# Designing a nanobody against a Coriobacteriia recombinase

The target is a resolvase/invertase-type recombinase catalytic domain-containing protein from Coriobacteriia.

Target sequence: MRAEGRALRAAIYASASNWAPLTRPDVPLAEQSRRCREAIDADPTLRRAATYRNRYANGEAGDYRRLVEDAVNRRFDCLVVCGGNRLGPSERAAFFLVGRFLAPAGFRVVDVAEGWDTEASGGRAYAFHLRGMSRTERRAERRSEDGAQEQED

Starting nanobody, numbered sequentially along the chain: EVQLQASGGGFVQPGGSLRLSCAASGYTGDIIAYGWFRQAPGKEREFVSAIGNLGFDLTYYADSVKGRFTISRDNSKNTVYLQMNSLRAEDTATYYCAPGYYFNPGSIFDSFDYWGQGTQVTVSS

The predicted pose of the binder on its target:
């Protein structure tokens, strides 16, 4: 039998939570999961291991707590999501999860909505992207409220 | 730089209760978790409890204190608490709190960089 590299155990997280603005159509849970499964199945370095879901947009975490606890116990190696805005209830939580936990601990993170893969980009770059998402949303929100007033600089 | 100050220790009879406080001063924005550790005379430091925040509070306990100790946080006071109930003689130790900036699931102790000044808990009949 030929020796091959082991496929990483990939976990899917699909969530109704969305800390980005409501100005774009939300992606249903089933579609999020489908896109993540397709990405895993197309990558010979990944194998499907677990699926975590949050059906609630009302601030409840759903499976998010279990996802984090399973990551602490190293029950998967790669997290696959359909958008970084699904990670936790806020930009701060997503930045900490990726930038202060998953990436430094050697996890791979794949975002199939925006085409990120921390194997290629590094965890720091993706974490900074997550922070930028919130800043972009706040700028758009402020323009709606103020009639698009810009800073002088 | 952050500085953590543990307080609230004292003398208590077995079965009694104490609440320890860990007040943080300085920059705390990069702290992902706070941990409680203890060291009895002649023993190595051991993990007691930790509280992390990744969008909700995540709490962890050593097996020896589960069900008796409760860790909590008050963000408005920048303070972490350890409620210790049903105290036993083996809980006698100096208790320390520490900040965590990264979380390594392979070694919880490596996630916490340094220890503030401790507070003495003595459980004696």
């Amino acid at each position: 039998m030929r020796a091959e590299g082991r496929a990483l155990r990939a976990a899917i997280y699909a969530s109704a939570s969305n800390w980005a603005p409501l100005t774009r159509p939300d992606v249903p849970l089933a579609e999020q999961s489908r896109r993540c499964r397709e990405a895993i199945d197309a990558d010979p370095t990944l194998r499907r291991a677990a699926t975590y879901r949050n059906r609630y947009a009302n601030g409840e975490a759903g499976d998010y707590r279990r996802l984090v606890e399973d990551a602490v116990n190293r029950r998967f190696d790669c997290l696959v999501v359909c958008g970084g805005n699904r990670l936790g209830p806020s930009e701060r939580a997503a930045f900490f999860l990726v930038g202060r936990f998953l990436a430094p601990a050697g996890f791979r993170v794949v975002d199939v909505a925006e085409g990120w893969d921390t194997e290629a980009s590094g965890g720091r770059a993706y974490a900074f992207h997550l922070r930028g998402m919130s800043r972009t949303e706040r700028r758009a929100e402020r323009r709606s409220e103020d009639g698009a007033q810009e800073q002088e600089d | 730089e952050v500085q953590l100050q543990a307080s609230g220790g004292g003398f208590v009879q077995p079965g009694g209760s104490l609440r320890l406080s860990c007040a943080a001063s300085g920059y705390t924005g990069d702290i992902i978790a706070y941990g409680w550790f203890r060291q009895a005379p002649g023993k190595e430091r051991e993990f007691v409890s930790a509280i992390g925040n990744l969008g909700f509070d995540l709490t962890y306990y050593a097996d020896s204190v589960k069900g008796r100790f409760t860790i909590s946080r008050d963000n408005s006071k920048n303070t972490v608490y350890l409620q210790m109930n049903s105290l036993r003689a083996e809980d006698t130790a100096t208790y320390y709190c520490a900040p965590g900036y990264y979380f390594n699931p392979g070694s919880i102790f490596d996630s916490f960089d340094y220890w503030g000044q401790g507070t003495q808990v003595t459980v004696s009949s």

All structures and binding effects here are computed predictions, not experimental findings.

## CDR2 beside the target's Pro89

The starting nanobody is the first template. Its Gly55, in CDR2, only grazes target Pro89 and Ala93. What does G55I do?

The design ranks lower than the template. It has no reliable predicted placement on the target, so new contacts cannot be read. The loop may need glycine's small size or unusual backbone freedom.

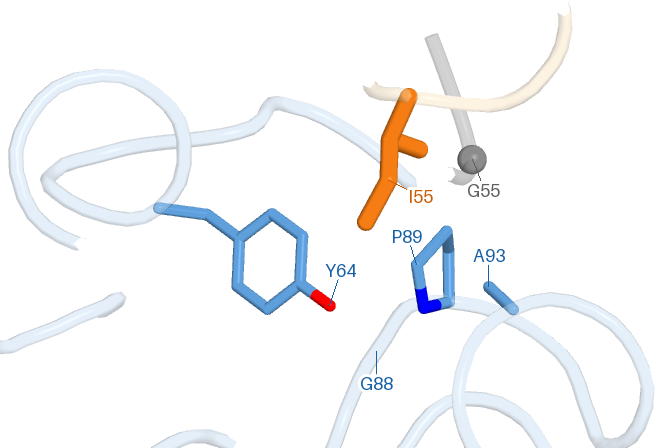
G55I near target Tyr64, Pro89 and Ala93, with the old side chain gray, the new one orange and target residues blue. The close-ups each come from a single predicted structure, whose polar contacts are dashed; a bond that most other predictions lack is treated as absent in the text.

How does a flat aromatic ring, G55F, fare at the same spot beside target Pro89 and Ala93?

Predicted binding is weaker, and the placement is again uncertain. Branched and flat side chains both do worse, suggesting that a light contact need not mean room to fill.

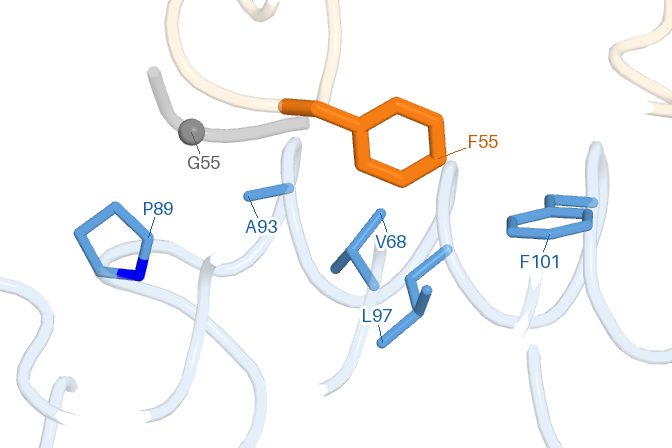
G55F laid onto the template's pose, near target Pro89, Ala93 and Leu97.

## The surface from Arg100 to Tyr64

Binder Asp30, in CDR1, forms a salt bridge with target Arg100. What follows from D30S?

The change is predicted to destabilize the complex, and no dependable pose emerges. Serine is polar but shorter and uncharged, so losing the attraction to arginine is the likely cost.

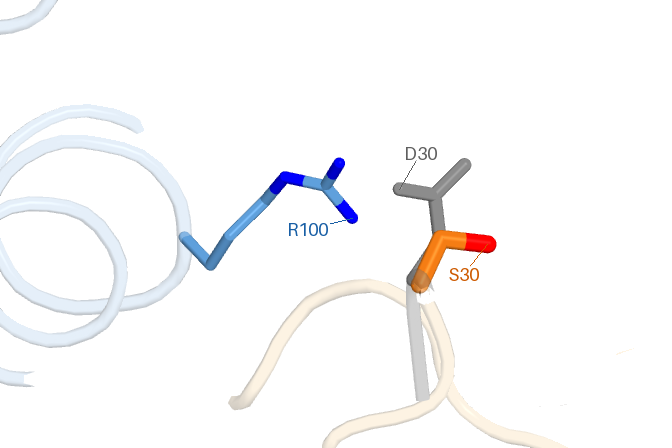
D30S beside target Arg100.

In the binder's CDR3, Tyr101 brushes target Arg100, and Tyr102 rests against target Arg100 and Pro104. Binder Phe103 lies on target Val72 and Phe101, with a backbone-to-backbone hydrogen bond to Arg100. What is the effect of Y101F/Y102F/F103W?

The predicted effect is negative, with no trustworthy arrangement to inspect. Keeping these positions aromatic is evidently not enough: the missing hydroxyls or the bulkier tryptophan could be responsible.

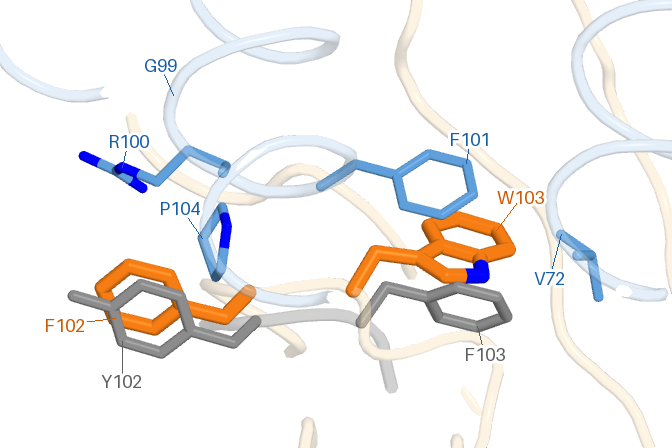
F103W and Y102F with target Val72, Arg100, Phe101 and Pro104.

Binder Ile32 contacts target Phe96 and Arg100. Binder Leu54 sits against target Phe96, Leu97 and Phe101, with a backbone hydrogen bond to Tyr64. What if both change along with binder Phe103, in I32S/L54G/F103E?

This design ranks lower and cannot be placed with confidence. Removing hydrophobic side chains and bringing a charge to a nonpolar patch probably both hurt, though the changes cannot be judged separately.

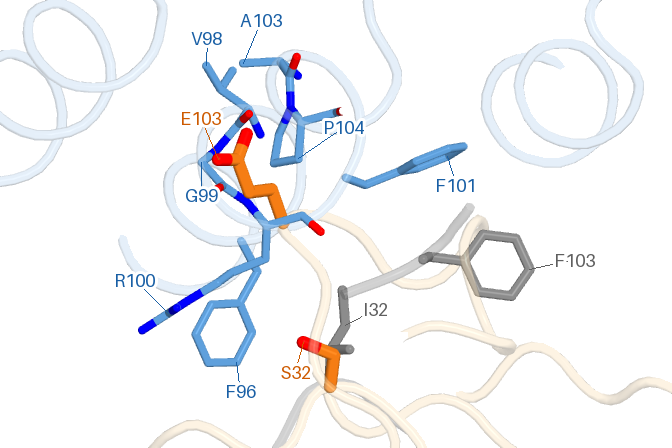
F103E and I32S laid onto the template's pose, near target Phe96, Arg100 and Phe101.

Binder Phe56 leans on target Tyr64 and Arg65. How does F56E compare?

Predicted binding is weaker, and the geometry is unresolved. Glutamate could in principle pair with arginine, but this site seems to prefer a broad ring against its side chains.

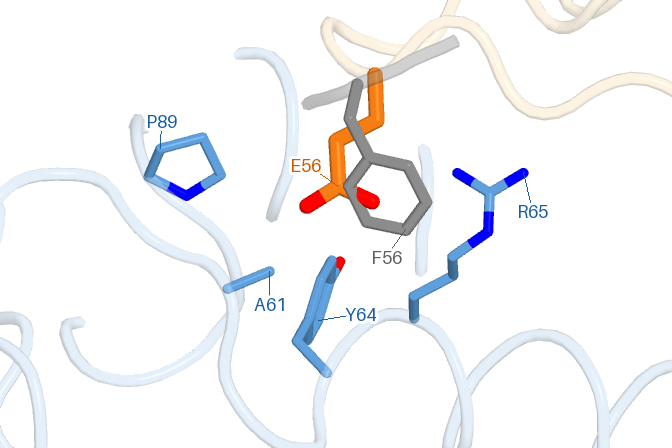
F56E laid onto the template's pose, near target Tyr64 and Arg65.

## Around the target's Phe96 and Phe101

Binder Asn53, in CDR2, makes only slight contact with target Phe96. What does N53D do?

The design ranks far higher and becomes the template. Asp53 forms a salt bridge with target Arg92. Because aspartate and asparagine are nearly the same shape, the added charge most likely explains the gain.

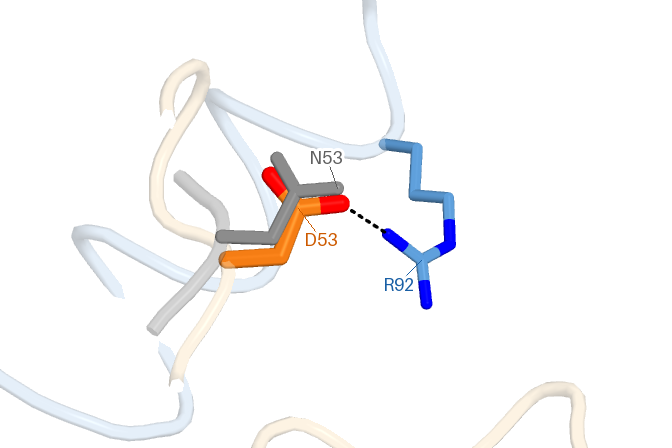
N53D beside target Arg92.

Binder Phe103 meets target Val72 and Phe101 and bonds to the Arg100 backbone. What happens when F103Y adds a hydroxyl?

The predicted effect is negative. Tyr103 keeps the backbone bond and the contact with target Phe101 but loses Val72. A polar tip appears poorly suited to this hydrophobic spot.

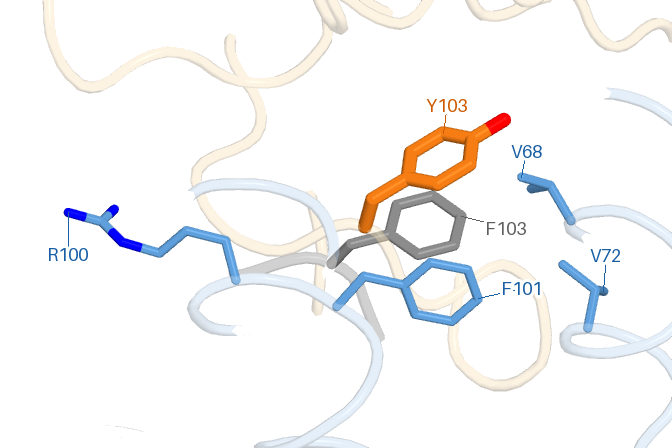
F103Y with target Val68, Val72, Arg100 and Phe101.

Binder Asp53 now pairs with target Arg92. How does the similarly branched but nonpolar D53L fare?

It is predicted to destabilize the complex greatly. Leu53 has no salt bridge and merely skims target Phe96. Elsewhere, binder Leu58 gains contact with target Arg65, while binder Phe56 loses target Val68. The result supports charge as the useful property at position 53.

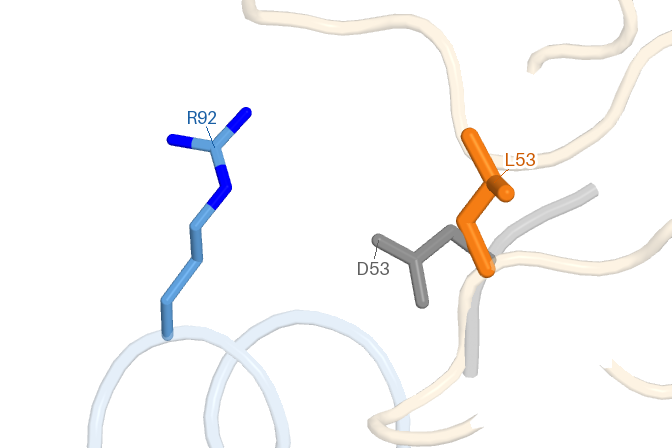
D53L beside target Arg92.

## The edges of CDR2 and CDR3

Binder Gly52 has no consistent contact with the target. What comes of G52F?

Predicted binding is much stronger, and Phe52 joins Asp53 in the template. The new ring makes no lasting target contact either, so contacts do not explain the gain. It might brace the binder's own loops, but that is conjecture.

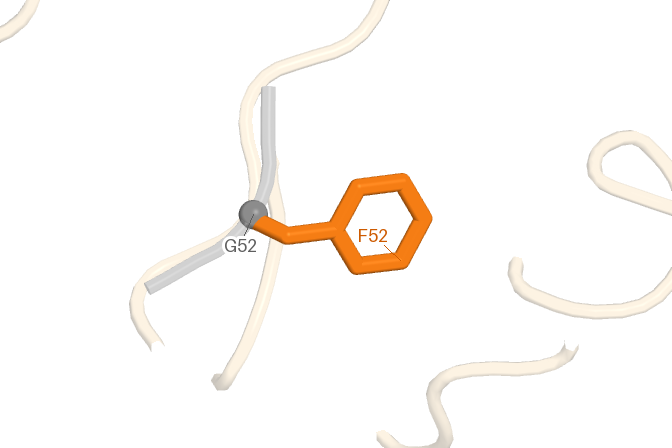
G52F, with no target residue close enough to draw.

In this template, binder Asp53 pairs with target Arg92, binder Tyr101 has a backbone hydrogen bond to target Arg100, and binder Pro105 rests on target Val72 and Phe101. What does D53F/Y101W/P105T do?

The design ranks lower. It adopts a different pose, in which Phe53 hardly reaches target Phe96 and neither Trp101 nor Thr105 holds a contact. The lost salt bridge is a plausible contributor, though the other changes may matter too.

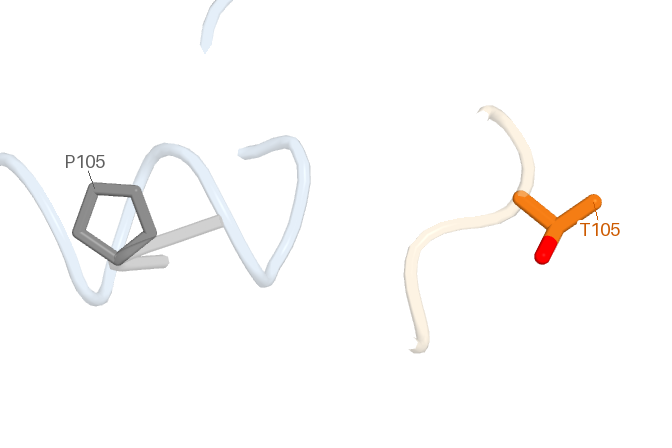
P105T with the template laid onto the new pose and no target residue close enough to draw.

Binder Tyr102 lies against target Arg100 and Pro104 and hydrogen bonds to Arg100. What is the effect of Y102L?

Predicted binding is essentially unchanged, and the template keeps tyrosine. Leu102 gives up the hydrogen bond but still covers the same residues, suggesting that packing matters more here than the hydroxyl.

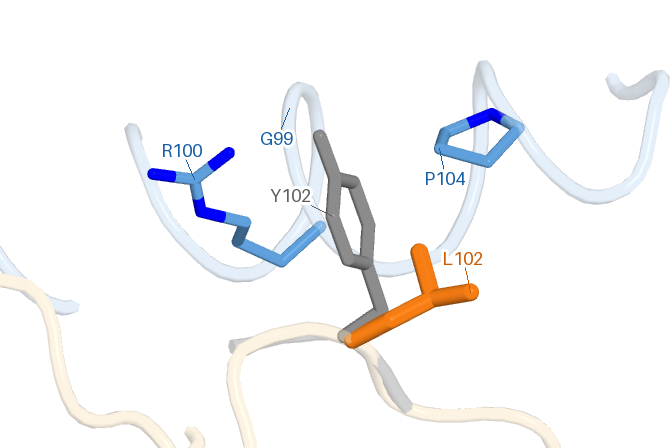
Y102L with target Gly99, Arg100 and Pro104.

## The loops facing Arg92, Arg100 and Tyr64

Binder Ile32 sits against target Phe96, on a surface flanked by arginines. How does I32E fare?

It ranks far lower. Glu32 does form a salt bridge with target Arg92 and still touches Phe96, which binder Phe103 now also reaches. However, binder Asp30 loses a salt bridge to target Arg131, and binder Tyr102 loses target Pro104. A new ion pair apparently cannot repay the disturbance to other contacts, or the cost of holding a charge against a nonpolar ring.

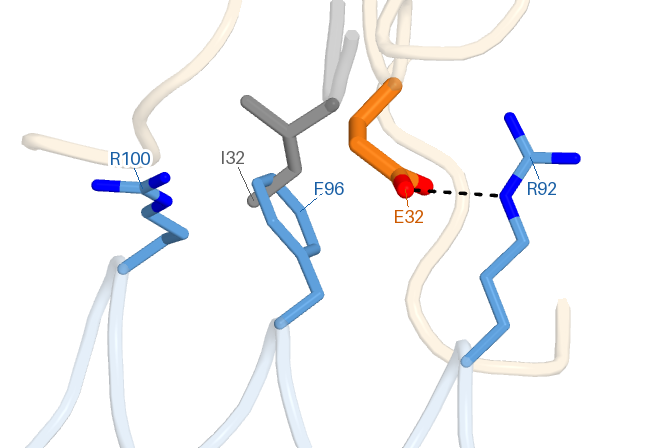
I32E with target Arg92, Phe96 and Arg100.

Binder Ile31 and Tyr101 make backbone hydrogen bonds to target Arg92 and Arg100, respectively, while binder Phe56 covers target Tyr64, Arg65 and Val68. What follows from I31T/F56Y/Y101R?

The combination is predicted to stabilize the complex, and all three changes enter the template. Thr31 and Tyr56 keep their predecessors' contacts, whereas Arg101 loses the backbone bond and puts a like charge near target Arg100. Binder Gly29 switches its backbone hydrogen bond from target Arg92 to Arg131, and binder Asp53 gains contact with target Phe96. These adjustments may outweigh the repulsion, but no single change can take the credit.

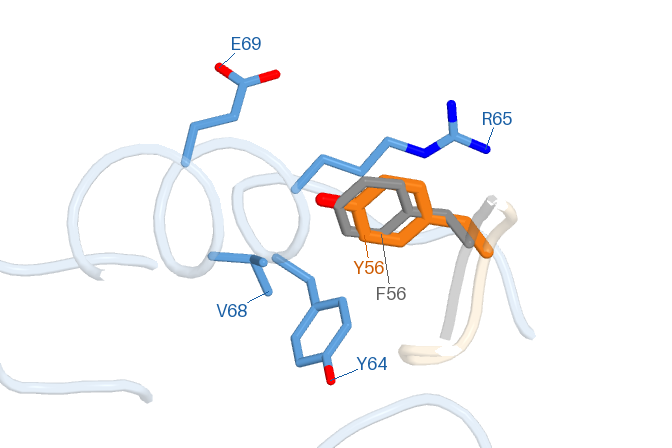
F56Y with target Tyr64, Arg65, Val68 and Glu69.

Binder Asp30 bridges target Arg100 and Arg131, binder Asp53 engages target Arg92 and Phe96, and binder Tyr56 covers target Tyr64, Arg65 and Val68. What does D30S/D53G/Y56F do?

Predicted binding is much weaker. Ser30 only brushes target Phe96 and Arg100, and Gly53 scarcely meets Phe96. Since Phe56 retains the ring's contacts, the missing salt bridges are the likelier cause.

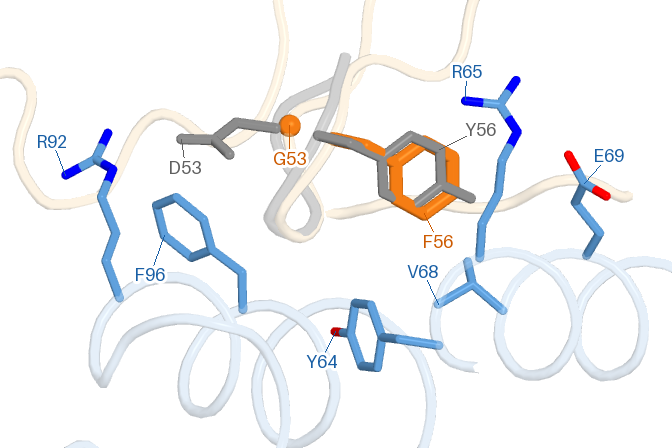
Y56F and D53G with target Tyr64, Arg65, Val68, Arg92 and Phe96.

Binder Gly55 still lies lightly against target Pro89 and Ala93. How does a long, flexible side chain, G55R, compare?

The predicted effect is strongly negative. Arg55 gains packing against target Tyr64, Pro89 and Ala93, but binder Gly29 and Thr31 lose their backbone bonds to target Arg131 and Arg92, and binder Asp53 comes away from target Phe96. Together with the isoleucine and phenylalanine results, this suggests that bulk here upsets the wider fit.

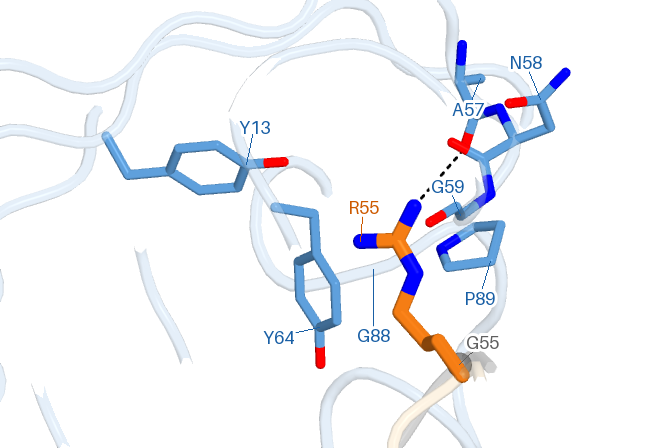
G55R with target Tyr64, Gly88 and Pro89 among its neighbours.

## CDR1 and the target's Arg131

Binder Thr28 has a backbone hydrogen bond to target Arg92, binder Asp30 pairs with target Arg100 and Arg131, and binder Tyr102 contacts target Arg100 and Pro104. What comes of T28Q/D30V/Y102T?

The design ranks far lower. The pose shifts, Gln28 and Val30 hold no regular contacts, and Thr102 just reaches target Arg100. The backbone bonds of binder Gly29 and Thr31 also disappear. Losing the acid may unseat CDR1, although the other changes could contribute.

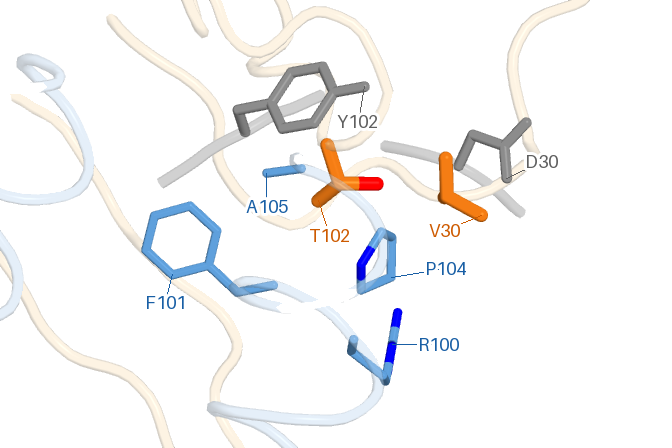
D30V and Y102T near target Arg100, Phe101 and Pro104, with the template laid onto the new pose.

Binder Asp30 pairs with target Arg100 and Arg131, while binder Thr31 and Asp53 both engage target Arg92. What is the effect of D30N/T31I/D53S?

These changes are predicted to destabilize the complex severely. Only faint contacts remain at these positions: Asn30 with target Arg100, Ile31 with target Arg92 and Phe96, and Ser53 with target Phe96. Binder Gly29 also loses its bond to target Arg131. Earlier templates tolerated Ile31, so the likelier problem is that neutral polar groups cannot replace the aspartates.

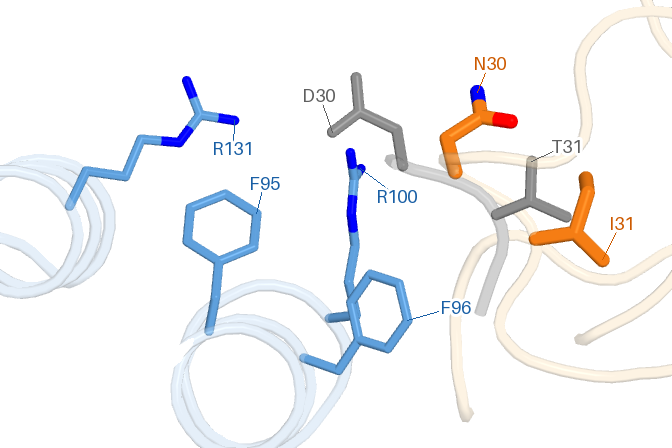
D30N and T31I with target Phe95, Phe96, Arg100 and Arg131.

## The whole interface

The best design carries I31T/G52F/N53D/F56Y/Y101R. It ranks far higher than the starting nanobody, and its interface is predicted with confidence.

Final sequence: EVQLQASGGGFVQPGGSLRLSCAASGYTGDTIAYGWFRQAPGKEREFVSAIFDLGYDLTYYADSVKGRFTISRDNSKNTVYLQMNSLRAEDTATYYCAPGRYFNPGSIFDSFDYWGQGTQVTVSS

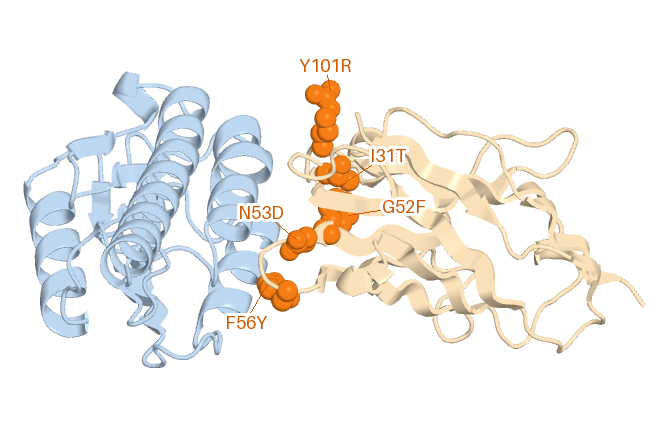
The final complex, with the target pale blue, the binder pale orange and side chains that differ from the start as orange spheres.

The predictions favor precisely placed acids: binder Asp53 against target Arg92, and binder Asp30 against target Arg100 and Arg131. Backbone hydrogen bonds involving binder residues 28, 29 and 31 accompany these salt bridges.

They also favor hydrophobic packing nearby, with binder Ile32 on target Phe96, binder Phe103 and Pro105 on target Val72 and Phe101, and an aromatic residue at binder position 56 against target Tyr64, Arg65 and Val68. Binder position 102 accepts tyrosine or leucine. Phe52 is favored without steady target contact, while Thr31, Tyr56 and Arg101 are supported only as a set.

In the binder, the predictions argue against neutralizing either aspartate, putting bulk at Gly55, adding polarity at Phe103, or placing glutamate at 32 or 56 simply because an arginine is close. A new contact can come with weaker predicted binding when established ones are lost.